User: The target is a nuclear transport factor 2 family protein from Actinomycetota.

Target sequence: MTRVRAESSGGAMDPQKVLALCREHAGAEAEYDVERVLATLVAQPRFEFFPLRKHITGRASIEKFYREQYPKFGPTVAGYEVIGEWTNEIAALQEYTIDVTEADGSTTRYYVISMMPGDDETGLLTGERLYCDEGFVRALLGPLFDLLQPIV

Starting binder: MFFRSIMIMRRLRRIARGDGGSRDPFSGFTPQELLEALMILATAYLRLRNGGDANVDEDEVEEVVRELRAMPPEELRQFAADVLEEARRRRAAR

Predicted complex (target, then binder):
């Protein structure tokens, strides 16, 4: 193998750039700005959910989520507390609790780990990977839960 | 999806509208929450000044945050209201 060990400018994504990209992604989500959200993602992004072990992949499906479902989910967020946060040249990861107001008016606290992997080749996010209860995935995706495919 | 920005933005919008009747509407933020709120406002302000594209210099963000920290609460509330309204207007025009 002849790969040159790049010290500062080649190969791996700068962790600060990964974090900045995640901030842009999250900020766009908070404003429900679909075009800005999609601009942070690779051409064929993928959302993965564990331990459910299912995914939604593809720009069309992810755009549908941000355009049609996420604006219904966002207002239901009643609380959020970061437990921990990590970033390296591969991904940003945040561990948190999130309080969601359910359709019956009750509030459920979910414990979630969200990861946003970067793609060194494009300088964009490949998607998201969430480790969380199935109830949270159902709340987040709503009707789009039925679009989930198994991860093989 | 990191959802802290939703919570901070919701609180900023409430503050900008003048809801709540608090003498200092920003006093409800912890120091960390306040810093994040000011960074959001500073970044939004600089993005508007630069024509809406996302190339914002972090040194400039830090400078604007320092200026925002020095503002009286009512002046800061007005700044937040102006920035958030203009950002909304430009987004609607796209």
């Amino acid at each position: 193998m002849t790969r040159v060990r790049a010290e500062s400018s080649g190969g791996a994504m700068d962790p600060q750039k990964v974090l900045a990209l995640c901030r842009e992604h999250a900020g766009a989500e908070a404003e429900y700005d679909v075009e800005r959200v999609l601009a942070t993602l690779v051409a064929q992004p993928r959302f993965e959910f564990f331990p459910l072990r299912k995914h939604i992949t593809g720009r069309a499906s992810i755009e549908k989520f941000y355009r049609e479902q996420y604006p219904k989910f966002g207002p239901t967020v009643a609380g959020y507390e970061v437990i921990g946060e990590w970033t390296n040249e591969i991904a940003a990861l945040q561990e948190y609790t999130i309080d969601v107001t359910e359709a019956d008016g009750s509030t459920t606290r979910y414990y979630v780990i969200s990861m946003m992997p970067g793609d060194d080749e494009t300088g964009l996010l490949t998607g998201e990977r969430l480790y969380c209860d199935e109830g949270f995935v159902r709340a987040l995706l709503g009707p789009l839960f039925d679009l989930l495919q198994p991860i093989v | 999806m990191f959802f802290r920005s939703i919570m901070i933005m919701r609180r900023l919008r409430r503050i900008a509208r003048g809801d709540g009747g608090s003498r200092d509407p920003f006093s409800g933020f912890t120091p960390q929450e306040l810093l994040e709120a000011l960074m959001i406002l500073a970044t939004a302000y600089l993005r508007l000044r630069n024509g809406g594209d996302a190339n914002v210099d972090e040194d400039e963000v830090e400078e604007v945050v320092r200026e925002l920290r020095a503002m009286p609460p009512e002046e800061l509330r007005q700044f937040a209201a102006d920035v958030l309204e203009e950002a909304r207007r430009r987004r609607a025009a796209r």

Expert: None of these binders has been made or assayed, so every structure and binding effect is a prediction.

User: What does F3P do?

Expert: It is predicted to be tolerated, with binding about unchanged. In the binder's first helix, Pro3 keeps Phe3's packing against target Tyr80, Tyr96 and Ile98, but loses Tyr70, Phe73, Phe136 and a backbone hydrogen bond to Tyr80. Binder Met1 trades some contacts for Phe73 and Phe136, perhaps compensating. The starting design remains the incumbent.

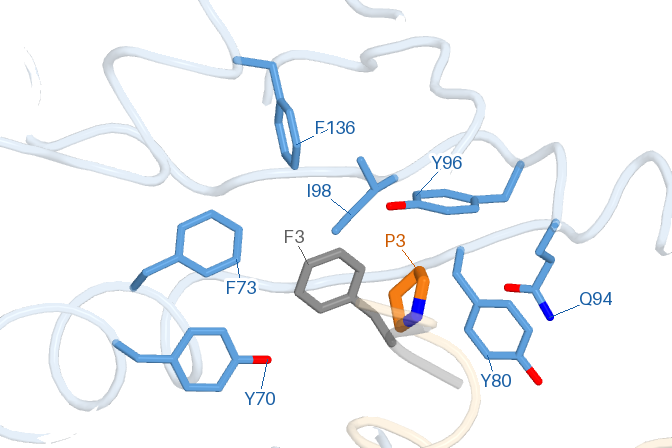
F3P, with the old side chain gray, the new one orange, and target residues including Tyr80, Tyr96 and Ile98 blue. Each close-up shows one of several predicted models, with close polar atoms joined by dashes; the description keeps to bonds found in a majority of the models.

User: What about R4N, R10Y and R91Q together?

Expert: This candidate is a far poorer predicted binder, with no reliable placement, and is dropped. In the incumbent, Arg4 rests on target Tyr80 and Val82, Arg10 hydrogen-bonds to the backbone of Gly74 and Val77, and Arg91 forms a salt bridge with Glu31. Removing positive charge may hurt against this acidic target, but no substitution can be singled out.

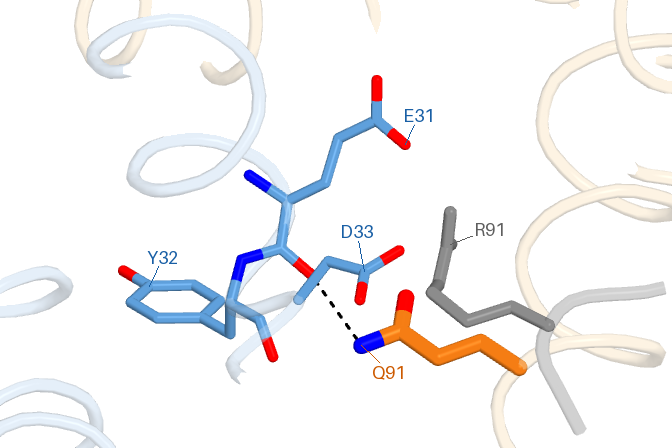
R91Q beside target Glu31, Tyr32 and Asp33.

User: And M1G, F2M and S5A?

Expert: Predicted binding barely changes, so the incumbent stays. Gly1 gives up Met1's packing on target Phe47, Phe65, Tyr70 and others, but its backbone hydrogen-bonds to Glu29 and Glu128. Met2 covers the same strand residues as Phe2, including Ala92, Gln94 and Met116, while Ala5 settles against Ala26. The terminal backbone may matter more than its side chain.

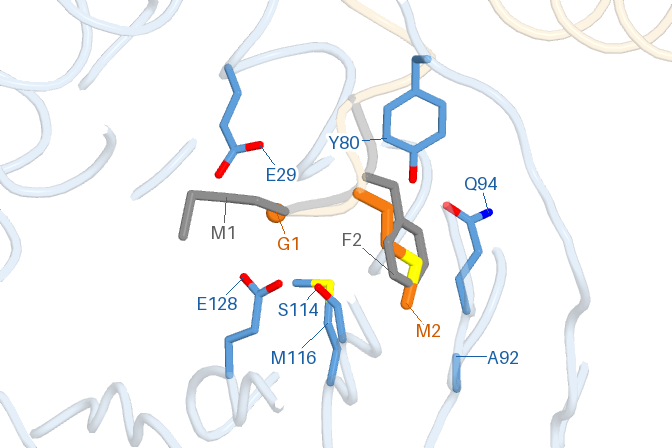
M1G and F2M near target Glu29, Gln94, Met116 and Glu128.

User: How do M1N, F3I and R13M fare?

Expert: They are predicted to be very damaging, leave the pose uncertain, and are discarded. Binder Met1 and Phe3 sit among target aromatics, whereas Arg13 only grazes Ala30 and Glu31. Positions 1 and 3 each accept another replacement, so the lost contacts alone don't explain this.

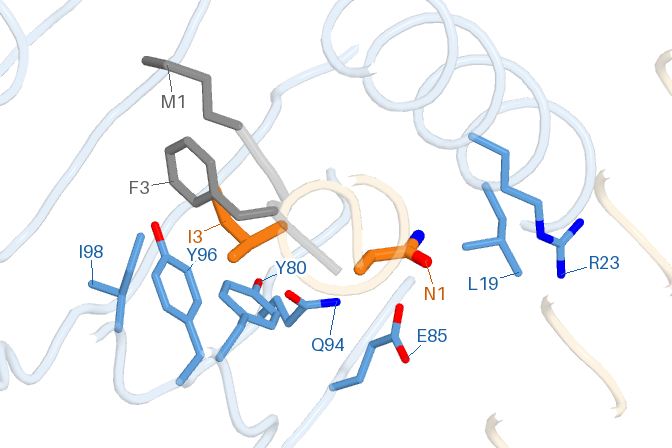
M1N and F3I, with the candidate overlaid on the incumbent's pose, near target Tyr80, Gln94 and Tyr96.

User: What happens with F2Q and I6K?

Expert: The pair is predicted to weaken binding greatly, with no dependable pose, and is rejected. Binder Phe2 lies against the target's strands, and Ile6 against Ala30 and Tyr70. Polar or charged replacements plausibly cost too much to bury there.

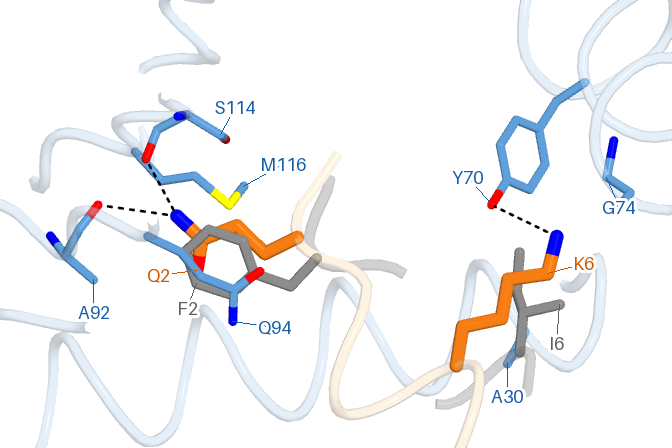
F2Q and I6K near target Ala30, Tyr70, Gln94 and Met116.

User: And I6K with R47M and E58W?

Expert: This is a large predicted loss, again without a trustworthy pose, so the incumbent stands. Besides Ile6's packing, the binder gives up Arg47's salt bridge to target Glu24; Glu58 only brushes Arg23. I6K appears in both this candidate and the previous one, making it a suspect, though it is never tried alone.

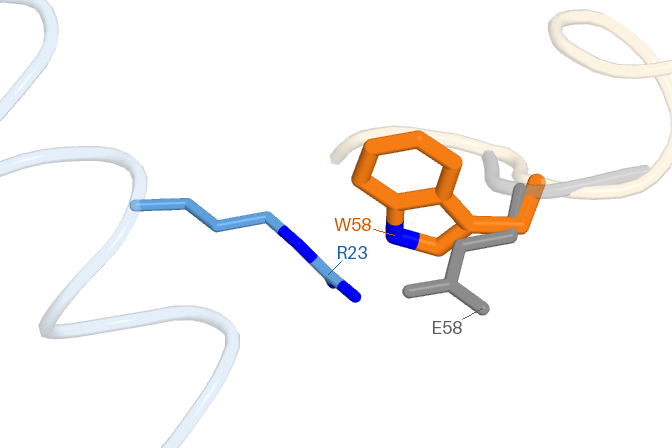
E58W beside target Arg23, with the candidate overlaid on the incumbent's pose.

User: What do D53L and N55M do?

Expert: They are predicted to boost binding, and this candidate becomes the incumbent. Neither Asp53 nor Asn55, both in a binder loop, holds a steady target contact. Leu53 now lies against target Glu35 and Arg36, and Met55 against Ala20, Leu21 and Glu24. The nonpolar side chains probably extend the interface, since even charged residues offer carbon stems to pack against.

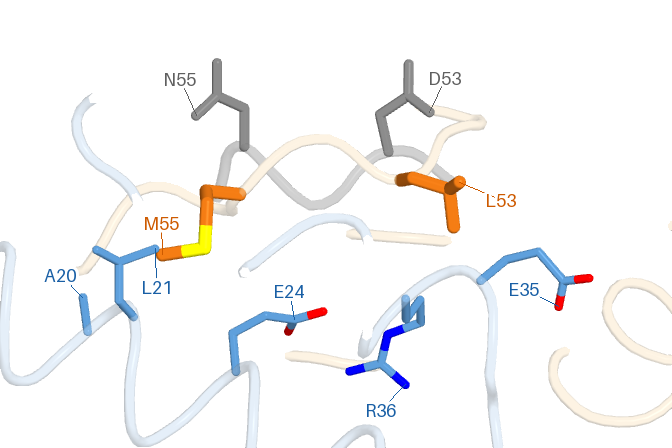
D53L and N55M, with the old binder overlaid on the new pose, near target Ala20, Leu21, Glu24, Glu35 and Arg36.

User: What about R47H?

Expert: It is predicted to strengthen binding greatly and is carried forward. Arg47, in the binder's second helix, pairs with target Glu24 but also sits close to the like-charged Arg36. His47 packs against and hydrogen-bonds to both. A mostly neutral ring that can donate and accept hydrogen bonds likely suits this mixed-charge site by relieving the repulsion.

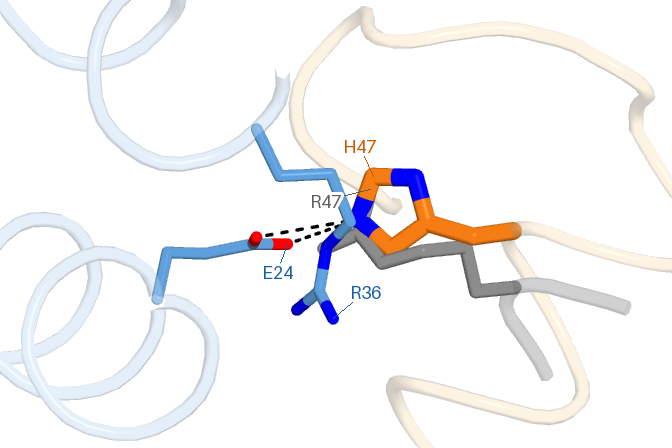
R47H beside target Glu24 and Arg36.

User: And M1K?

Expert: It is predicted to be tolerated, without displacing the incumbent. Lys1 keeps most of Met1's packing, adding salt bridges to target Glu29 and Glu128 and a hydrogen bond to Tyr66. The cost of burying a charge, plus contacts lost at binder Arg4 and Met7, may cancel those additions.

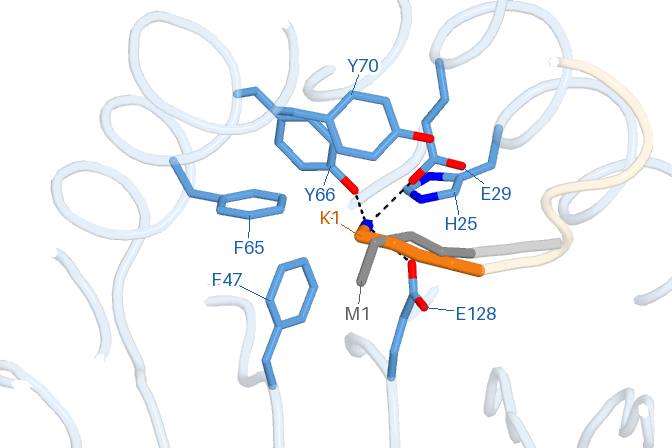
M1K among target Glu29, Tyr66, Tyr70 and Glu128.

User: Does M39L change anything?

Expert: Predicted binding stays about level, and Met39 is retained. Both side chains lean from the binder's second helix onto target Arg23, so either seems to supply enough nonpolar surface.

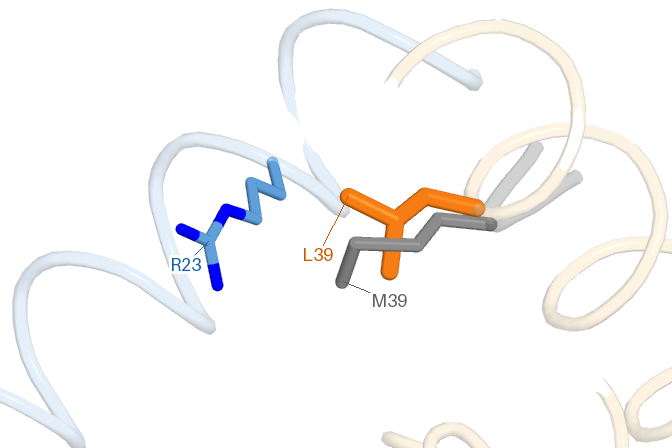
M39L beside target Arg23.

User: How about S5A, L53D and V56P?

Expert: Together they are predicted to be neutral, and the incumbent holds. Ala5 touches target Ala26 as Ser5 does. Asp53 loses Leu53's contact with Arg36 and brings negative charge near Asp33 and Glu35. Proline lacks an amide hydrogen, and Pro56 loses Val56's backbone hydrogen bond to Glu24. The contacts don't explain why these changes cost so little.

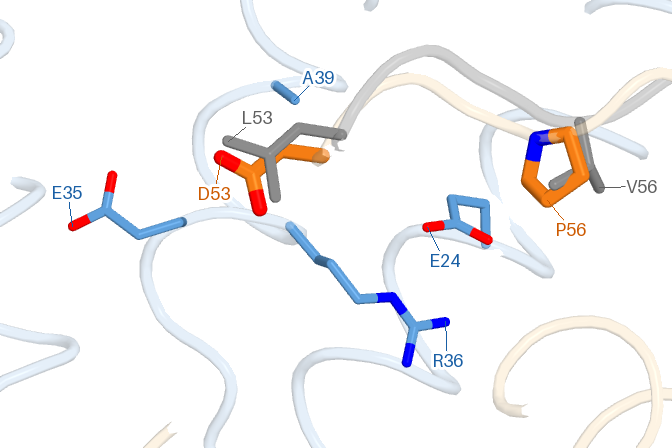
L53D and V56P near target Glu24, Glu35 and Arg36.

User: What do R4E and R91Y do?

Expert: They are predicted to diminish binding sharply, leave no credible pose, and are not kept. In the incumbent, Arg4 forms a salt bridge with target Glu85, and Arg91 with Glu31. Both are given up, and Glu4 could repel Glu85. The earlier candidate replacing both arginines also fares badly, though neither change is isolated.

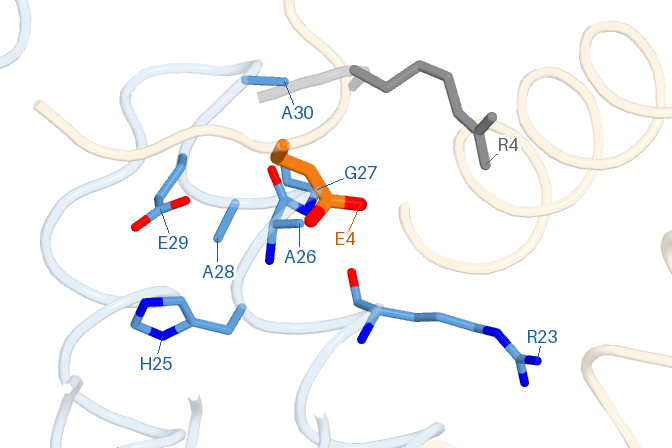
R4E, with the candidate overlaid on the incumbent's pose, near target Arg23, Ala26 and Glu29.

User: And S5A, T43R and V56P?

Expert: This is a better predicted binder and becomes the incumbent. Binder Thr43 hardly reaches the target, whereas Arg43 lies along Arg23 and Glu24 and forms a salt bridge with Glu24. Ala5 stays on Ala26, and Pro56 again loses the backbone bond. The salt bridge is a plausible contributor, but S5A and V56P could also help, with L53D masking their benefit earlier.

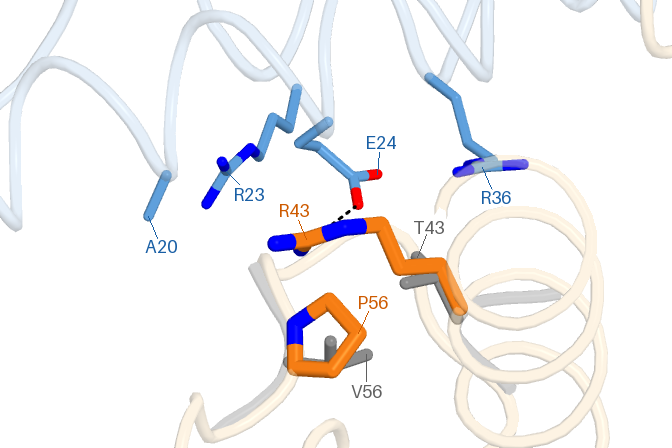
T43R and V56P near target Arg23, Glu24 and Arg36.

User: What about A87S?

Expert: There is no clear predicted gain or loss, so Ala87 stays. In the binder's fourth helix, Ser87 hydrogen-bonds to target Glu31, which alanine only skims, while binder Ile6 loses contact with Ala30. The new bond may merely replace one with water.

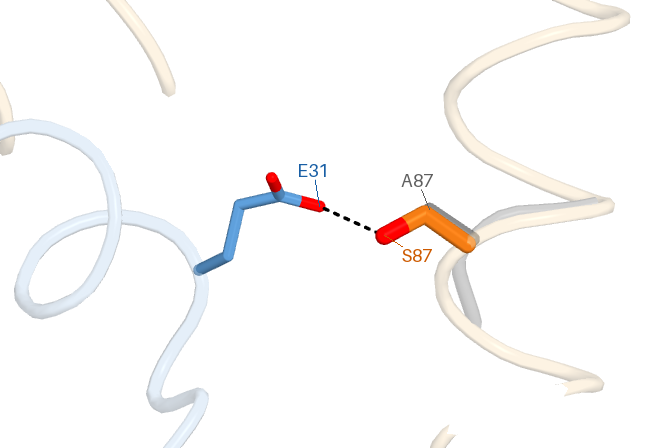
A87S beside target Glu31.

User: And R10Q?

Expert: It is predicted to be tolerated, leaving the incumbent in place. The shorter Gln10 loses Arg10's hydrogen bonds to the backbone of target Gly74, Pro75 and Val77. Binder Ile6 gains packing on Gly74 and Val77, and Arg13 bonds to Ala30's backbone, possibly making up the difference.

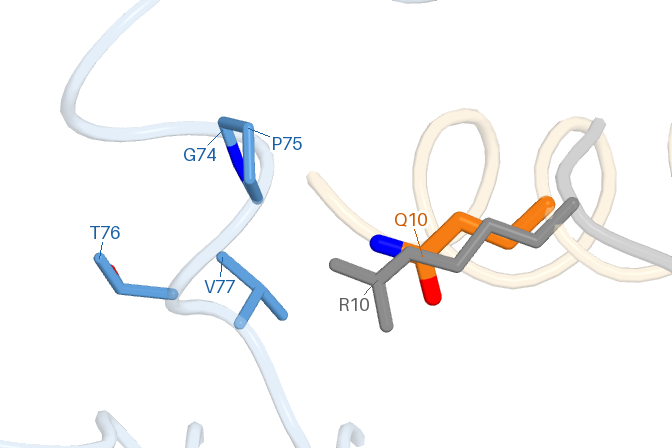
R10Q near target Gly74, Pro75 and Val77.

User: Which design is best overall, and what does this target want?

Expert: The incumbent, carrying S5A, T43R, R47H, D53L, N55M and V56P, is a far better predicted binder than the start, with a confidently modelled interface.

Its sequence is: MFFRAIMIMRRLRRIARGDGGSRDPFSGFTPQELLEALMILARAYLHLRNGGLAMPDEDEVEEVVRELRAMPPEELRQFAADVLEEARRRRAAR

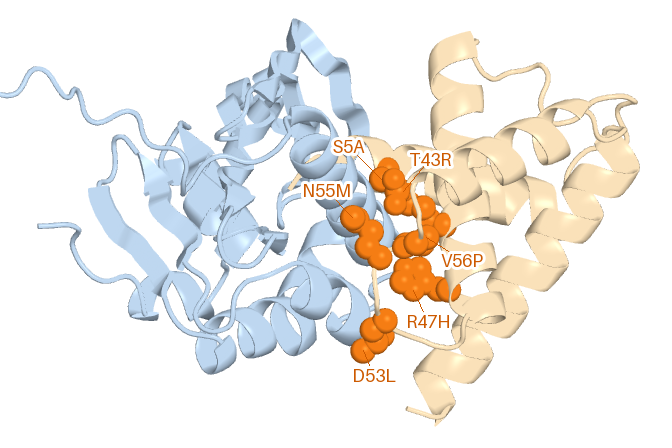
The final complex, with the target pale blue, the binder pale orange and side chains differing from the start as orange spheres.

The predictions favor a binder whose N-terminus sits among the target's aromatics and strands, with nonpolar side chains at binder positions 2, 3 and 6. Position 1 accepts methionine, glycine or lysine, each keeping a backbone bond to target Glu128.

Around target Glu24 and Arg36, they favor histidine at binder position 47, the clearest single gain. Arginine at 43 and nonpolar residues at 53 and 55 are also favored, though only as parts of combinations.

They argue against arginine at 47, beside target Arg36. With less certainty, they also disfavor lysine at 6 and removing binder Arg4 and Arg91 together.